Scientist: The target is a DNA primase/polymerase bifunctional N-terminal domain-containing protein from Pseudonocardiaceae: MEPWHVDESLASLVLAEGAVAVEVPASWGAEVSTHLRSAGPLGPILAIPGPRLRWLFLARPDPGPEARHVPPPDVRYWHGPRHIPAAESRWVVPPAGALPPVGAVRCAIRTVRRFW

The starting nanobody, numbered sequentially along its chain, is: QLQLQESGPGLVKPSETLSLTCTVSGGSISSDDYLWGWIRQPPGKGLEWIGHILGSGFSSYNPSLENRVTISVDTSKNQFSLKLSSVTAADTAVYYCARDAGPSLFKKPFGYRGQGTLVTVSS

Predicted starting complex, target first:
């Protein structure tokens, strides 16, 4: 029933069916988080190292018009069921409660990058 | 070379505020590429993540401590700080500042850290 869990043997974050994760460049992360927090629960955020550091916002799907959304090239949506490689990752914001709806995360991103 | 150095009083009275500063040299804290954090190790216990902050001022704290913790950044001095209020003997620990100190998904050791400073809470 959990929307996600950790698979230690595969060093992965596992999204369950119906769970969503939104991946952005770390350089956007604080501003996106500030806007998201003002709209509701912030939710867990994971920092994933790589050539460029990325932040992964865990979210729940909402019944909005997601089908019309074309994300900017720097934003990636992960929909469960899915394994996300997460070796060497760290919580920016650890899990503590409710997940934000994915629409709220998208709106926060659009506020930060208003001309995508 | 990146260096992190803790400073502050080693003795704090119960109910008062523990205050520490981390001075970063050999790198800049002003970018949001790194998490600048505090961890501690009470005597005979494991490492505990306290919280972290980005150069922009975004902070996140351990839920068990968040009522008592403030982490701040001063980019002009390349420093970040910890204030832990209402201390008790349970807050006696070695305190470390660190880069990329957030809790690991897999309970791995915390990131690059300073030498540590012992803070004793005692009357």
């Amino acid at each position: 029933m959990e929307p996600w869990h950790v698979d230690e043997s595969l060093a992965s974050l596992v999204l369950a069916e119906g769970a969503v994760a939104v991946e952005v460049p770390a350089s956007w992360g604080a501003e996106v988080s500030t806007h998201l927090r003002s709209a509701g629960p912030l939710g867990p955020i994971l920092a994933i190292p790589g050539p460029r550091l990325r932040w992964l916002f865990l979210a729940r799907p909402d019944p909005g018009p997601e089908a019309r959304h074309v994300p900017p090239p720097d934003v990636r949506y992960w929909h469960g069921p899915r394994h996300i490689p997460a070796a060497e990752s760290r919580w920016v914001v650890p899990p503590a409660g409710a997940l934000p709806p994915v629409g709220a995360v998208r709106c926060a991103i659009r506020t930060v990058r208003r001309f995508w | 070379q990146l260096q992190l150095q803790e400073s502050g009083p080693g003795l704090v009275k119960p109910s008062e505020t523990l205050s520490l500063t981390c001075t970063v040299s050999g790198g800049s804290i002003s970018s949001d590429d790194y998490l600048w954090g505090w961890i501690r190790q009470p005597p005979g216990k494991g490492l505990e993540w306290i919280g972290h902050i980005l150069g922009s001022g975004f902070s996140s704290y351990n839920p068990s401590l968040e009522n008592r913790v403030t982490i701040s950044v001063d980019t002009s001095k390349n420093q970040f700080s910890l204030k832990l209020s209402s201390v008790t003997a349970a807050d006696t620990a070695v305190y470390y500042c660190a880069r990329d100190a957030g809790p690991s998904l897999f309970k791995k050791p915390f990131g690059y850290r300073g030498q540590g400073t012992l803070v004793t809470v005692s009357s």

Colleague: All structures and outcomes here are computed, not measured by experiment.

Scientist: Does P103E reduce the binder's predicted affinity?

Colleague: No, it seems steady, so the starting design remains our template. In CDR3, glutamate keeps proline's backbone hydrogen bond with target Trp91 but loses the packing against it. New bonds from the neighbouring backbone to target Ser89 and Arg90 may compensate.

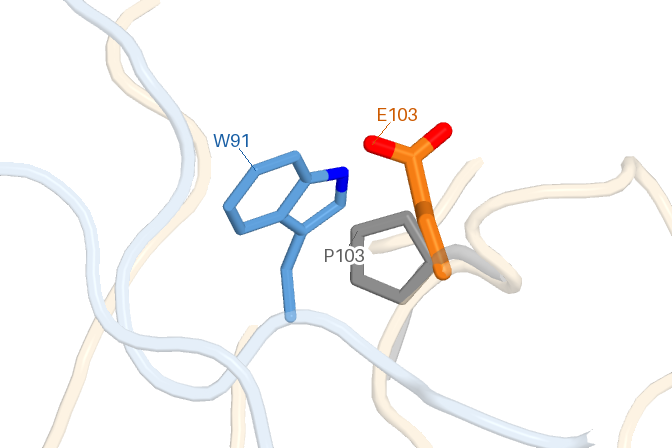
P103E beside target Trp91, with the old side chain gray, the new one orange and target residues blue. Here and below, any dashes link polar atoms that lie close in one sampled model; the text counts only contacts that most of the models share.

Scientist: True or false: compared with the template, F110Y changes predicted binding very little.

Colleague: True, and the template stays. Phe110 in CDR3 has no consistent target contact, and tyrosine only grazes target Arg90, so the added hydroxyl seems to offer little.

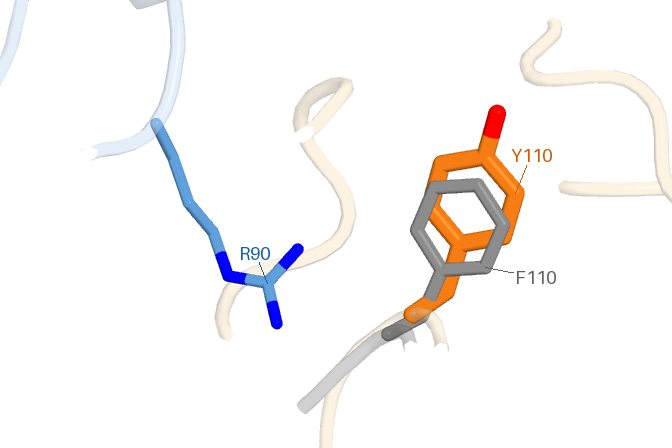
F110Y beside target Arg90.

Scientist: Does D100I strengthen or weaken the complex?

Colleague: It is predicted to weaken it greatly. Asp100 in CDR3 makes a backbone hydrogen bond to target Arg90, which isoleucine trades for packing. Losing that bond, along with a negative charge near the arginine, probably outweighs the nonpolar contact.

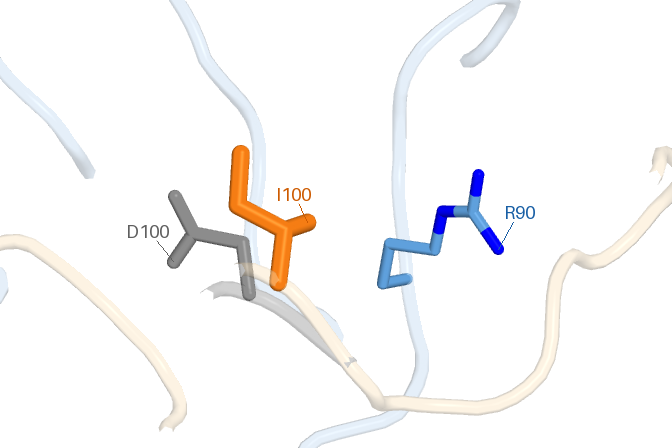
D100I beside target Arg90.

Scientist: Does F58Y strengthen the binder's hold on the target?

Colleague: No, predicted binding gets far weaker. Phe58 in CDR2 nestles among target Ala30, Ser33, Leu42, Trp55 and Val93. That largely nonpolar pocket may not accommodate a hydroxyl, but the tyrosine cannot be placed reliably, so the cause is uncertain.

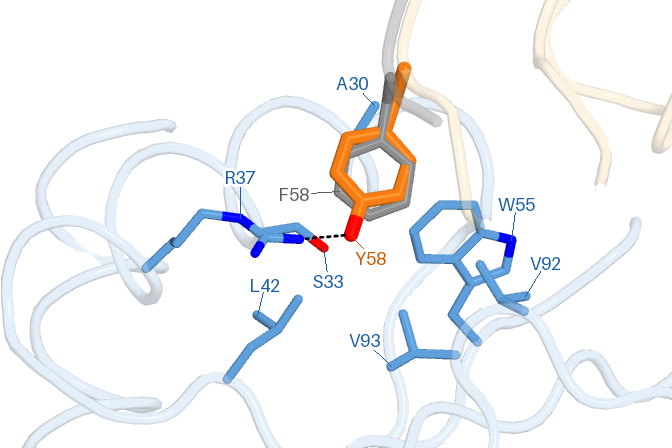
F58Y among target Ala30, Ser33, Leu42, Trp55 and Val93.

Scientist: Might the P103F variant be expected to bind more poorly?

Colleague: Yes, poorer binding is expected. Phenylalanine lies against target Trp91 and Pro94, but the backbone bond with Trp91 disappears, and binder Phe58 loses contact with target Trp55. The bulky ring may push the loop out of register.

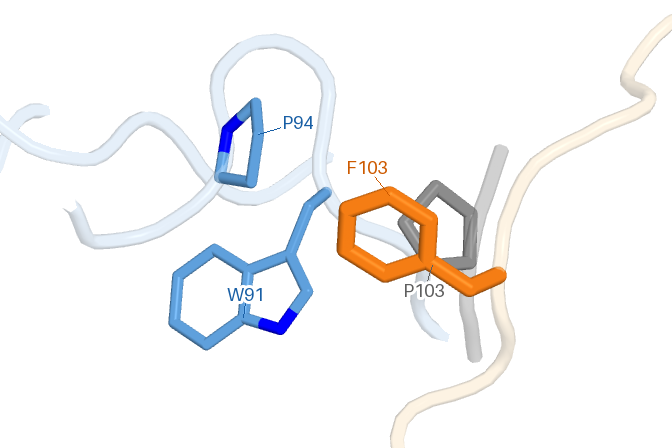
P103F beside target Trp91 and Pro94.

Scientist: Does S60R reduce affinity for the target?

Colleague: Yes, modelled affinity decreases. Ser60 in CDR2 hydrogen-bonds to the backbone of target Val92. Arginine gives that up and, although it touches target Val93, brings its positive charge close to target Arg37, which probably repels it.

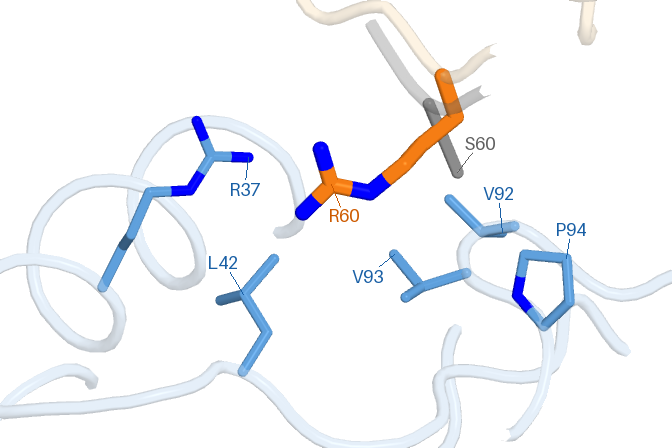
S60R near target Arg37, Val92 and Val93.

Scientist: True or false: P103L changes binding very little.

Colleague: False; predicted binding improves, and this variant becomes the template. Leucine keeps the backbone bond with target Trp91 while reaching target Pro94, a combination neither glutamate nor phenylalanine achieves. Nearby, binder Ser104 gains a backbone bond to target Trp91, and binder Leu105 shifts its packing from that tryptophan to target Ala11 and Ala86. These gains seem to outweigh binder Phe58 parting from target Trp55.

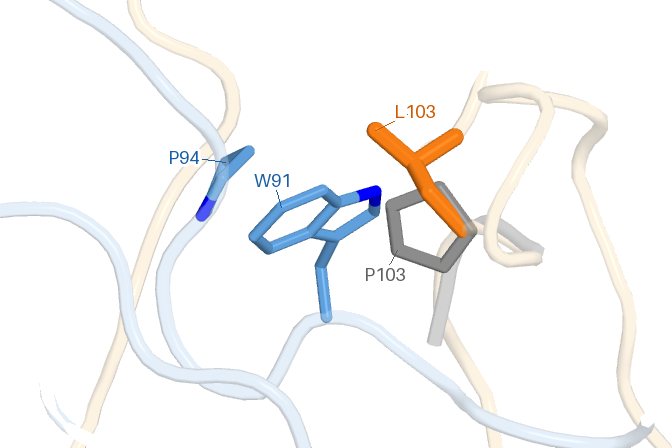
P103L beside target Trp91 and Pro94.

Scientist: Does S104G strengthen or weaken the complex?

Colleague: It weakens the modelled complex sharply. The backbone bond from this CDR3 position to target Trp91 goes, leaving only glancing contact with target Ser89, Arg90 and Trp91. Glycine's flexibility may let the loop stray from its binding shape.

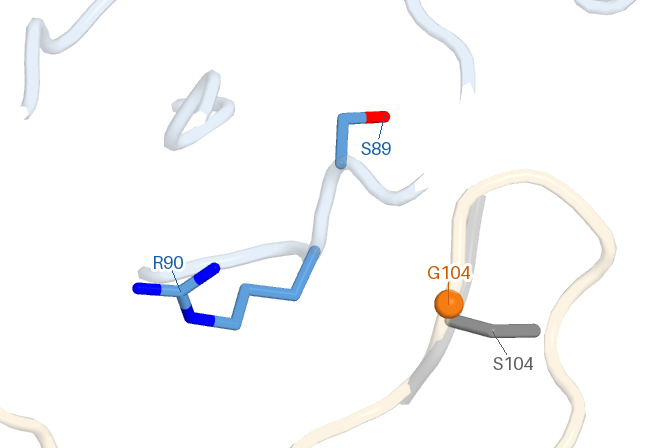
S104G beside target Ser89 and Arg90.

Scientist: Does S59W strengthen how the binder holds on?

Colleague: Yes, it strengthens predicted binding and joins P103L in the template. This CDR2 position keeps its backbone hydrogen bond to target Arg37 and now also rests against that residue. A broad aromatic ring is a good partner for arginine, which plausibly explains the gain.

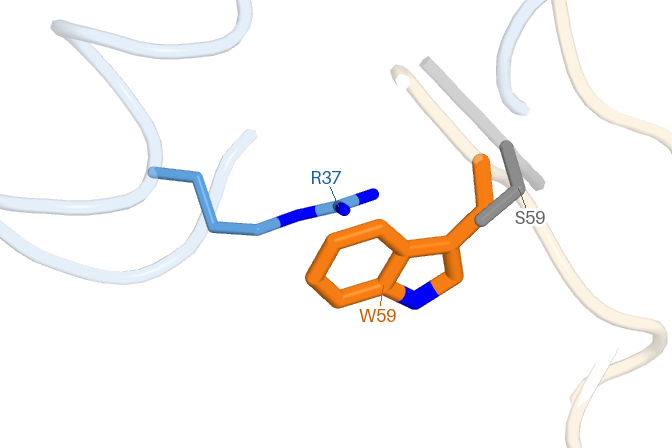
S59W beside target Arg37.

Scientist: Might the F58P variant bind more poorly?

Colleague: Yes, much poorer binding is expected. Proline still meets target Ala30 and Ser33 but no longer reaches Arg37, Leu42 or Val93, and binder Trp59 loses its packing on target Arg37. Proline probably underfills the pocket and distorts the adjoining backbone.

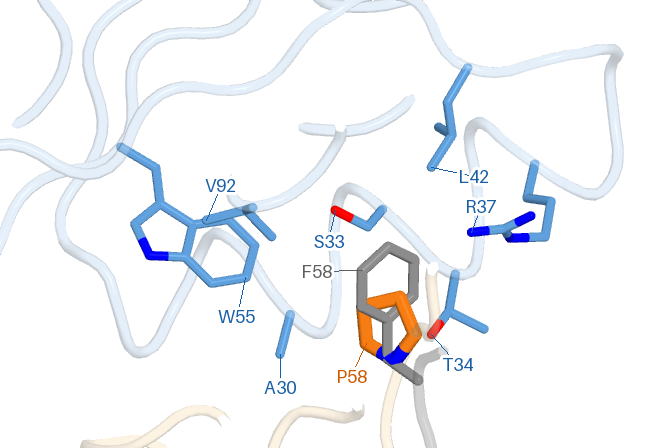
F58P among target Ala30, Ser33, Arg37 and Leu42.

Scientist: Does L54A reduce the binder's affinity?

Colleague: No, computed affinity seems steady, and the template is unchanged. Leu54 in CDR2 leans on target Trp55, whereas alanine just brushes target Ala30. Binder Leu35 picks up contacts with target Trp55 and Val92, perhaps covering the loss.

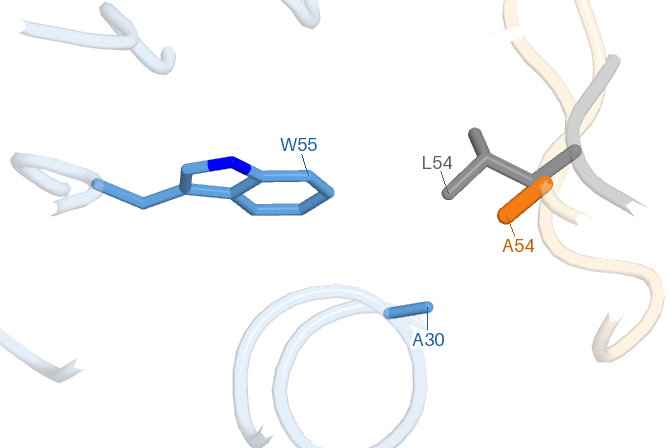
L54A beside target Ala30 and Trp55.

Scientist: True or false: compared with the template, W59T changes binding very little.

Colleague: False; predicted binding deteriorates. Threonine hardly meets target Arg37, losing both the packing and the backbone bond, and binder Ser60 comes away from target Val93. This supports the idea that the large ring matters here.

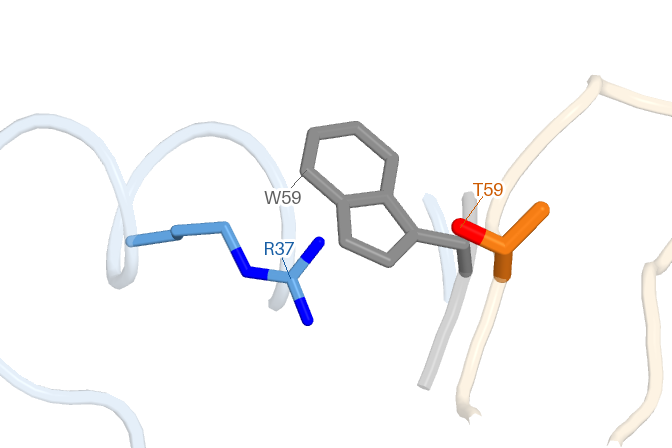
W59T beside target Arg37.

Scientist: Does H52I strengthen or weaken the complex?

Colleague: It is predicted to do neither, so the template keeps His52 in CDR2. Histidine contacts target Val92 and hydrogen-bonds to its backbone, while isoleucine only skims it. Among other shifts, binder Leu35 and Phe58 gain packing on target Val92 and Trp55 respectively, which may offset the loss.

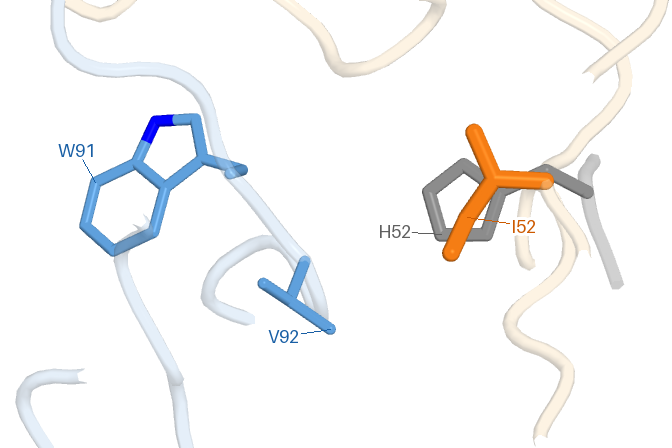
H52I beside target Trp91 and Val92.

Scientist: Does L103M strengthen the binder's hold?

Colleague: No, modelled binding gets weaker. In this template leucine touches target Trp91 and Pro94 and bonds to the Trp91 backbone. Methionine does the same, so its own contacts don't explain the result. The cost may lie nearby, where binder Ser104 loses its bond to target Trp91 and binder Leu105 leaves target Ala11.

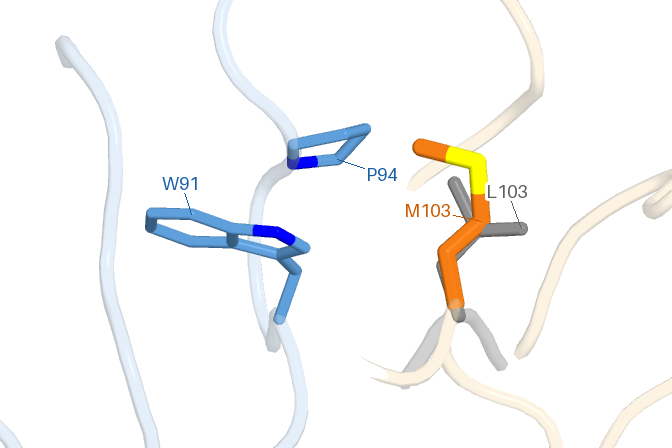
L103M beside target Trp91 and Pro94.

Scientist: Might the S104W variant be expected to bind more poorly?

Colleague: No; similar binding is expected, and the template keeps serine. Tryptophan loses the backbone bond to target Trp91 but spreads over target Glu88, Ser89 and Arg90. Since glycine loses that bond too, having a side chain here may matter more than the bond itself.

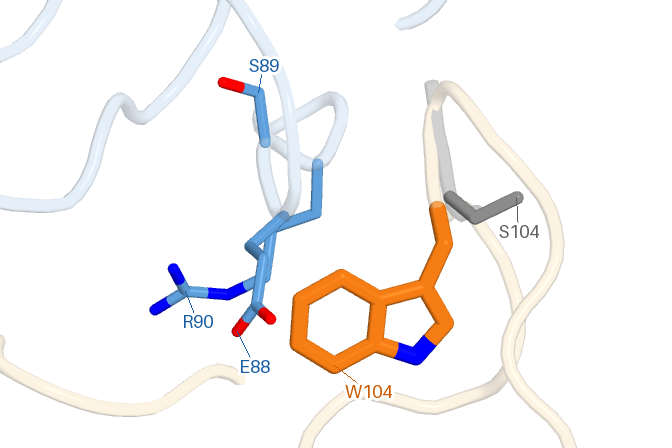
S104W beside target Glu88, Ser89 and Arg90.

Scientist: Does L103R reduce affinity for the target?

Colleague: Yes, predicted affinity decreases. Arginine retains the backbone bond with target Trp91 and the contact with target Pro94, but stops packing against the tryptophan. Binder Ser104 and Leu105 lose the same contacts as in the methionine trial, though S104W tolerates those losses. A long, flexible side chain may simply fit this spot less well than branched leucine.

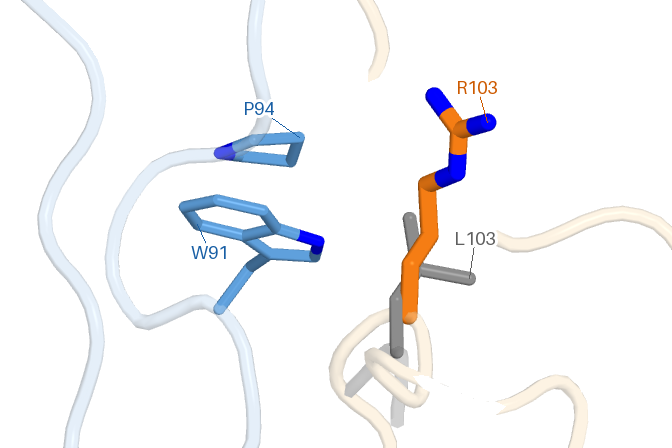
L103R beside target Trp91 and Pro94.

Scientist: Which design comes out best overall?

Colleague: The one carrying S59W+P103L. It is predicted to bind better than the start, with moderate confidence in the modelled interface. Its sequence is: QLQLQESGPGLVKPSETLSLTCTVSGGSISSDDYLWGWIRQPPGKGLEWIGHILGSGFWSYNPSLENRVTISVDTSKNQFSLKLSSVTAADTAVYYCARDAGLSLFKKPFGYRGQGTLVTVSS

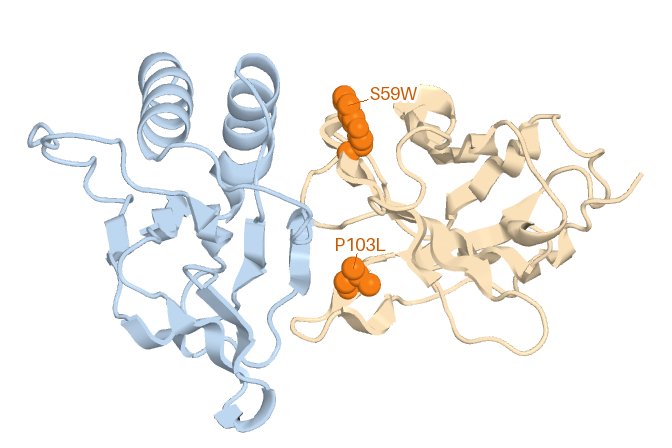
The whole final complex, with the target pale blue, the binder pale orange and the S59W+P103L side chains as orange spheres.

Scientist: What does this target want from a binder?

Colleague: The predictions favor aromatic packing from CDR2: Phe58 in the pocket around target Leu42 and Val93, and Trp59 against target Arg37. Next to them, the binder's small, polar Ser60 bonds to the backbone of target Val92.

In CDR3, they favor leucine at 103, combining a backbone bond to target Trp91 with nonpolar contact to target Pro94, and aspartate over isoleucine at 100. Binder Leu105 and Phe106 cover the patch around target Val6 and Ala11, though no trial tests them. Binder positions 52, 54 and 110 tolerate the replacements tried, and 104 accepts serine or tryptophan.

The predictions argue most strongly against tyrosine or proline at binder position 58, isoleucine at 100 and glycine at 104. They also disfavor threonine at 59, arginine at 60, and phenylalanine, methionine or arginine at 103.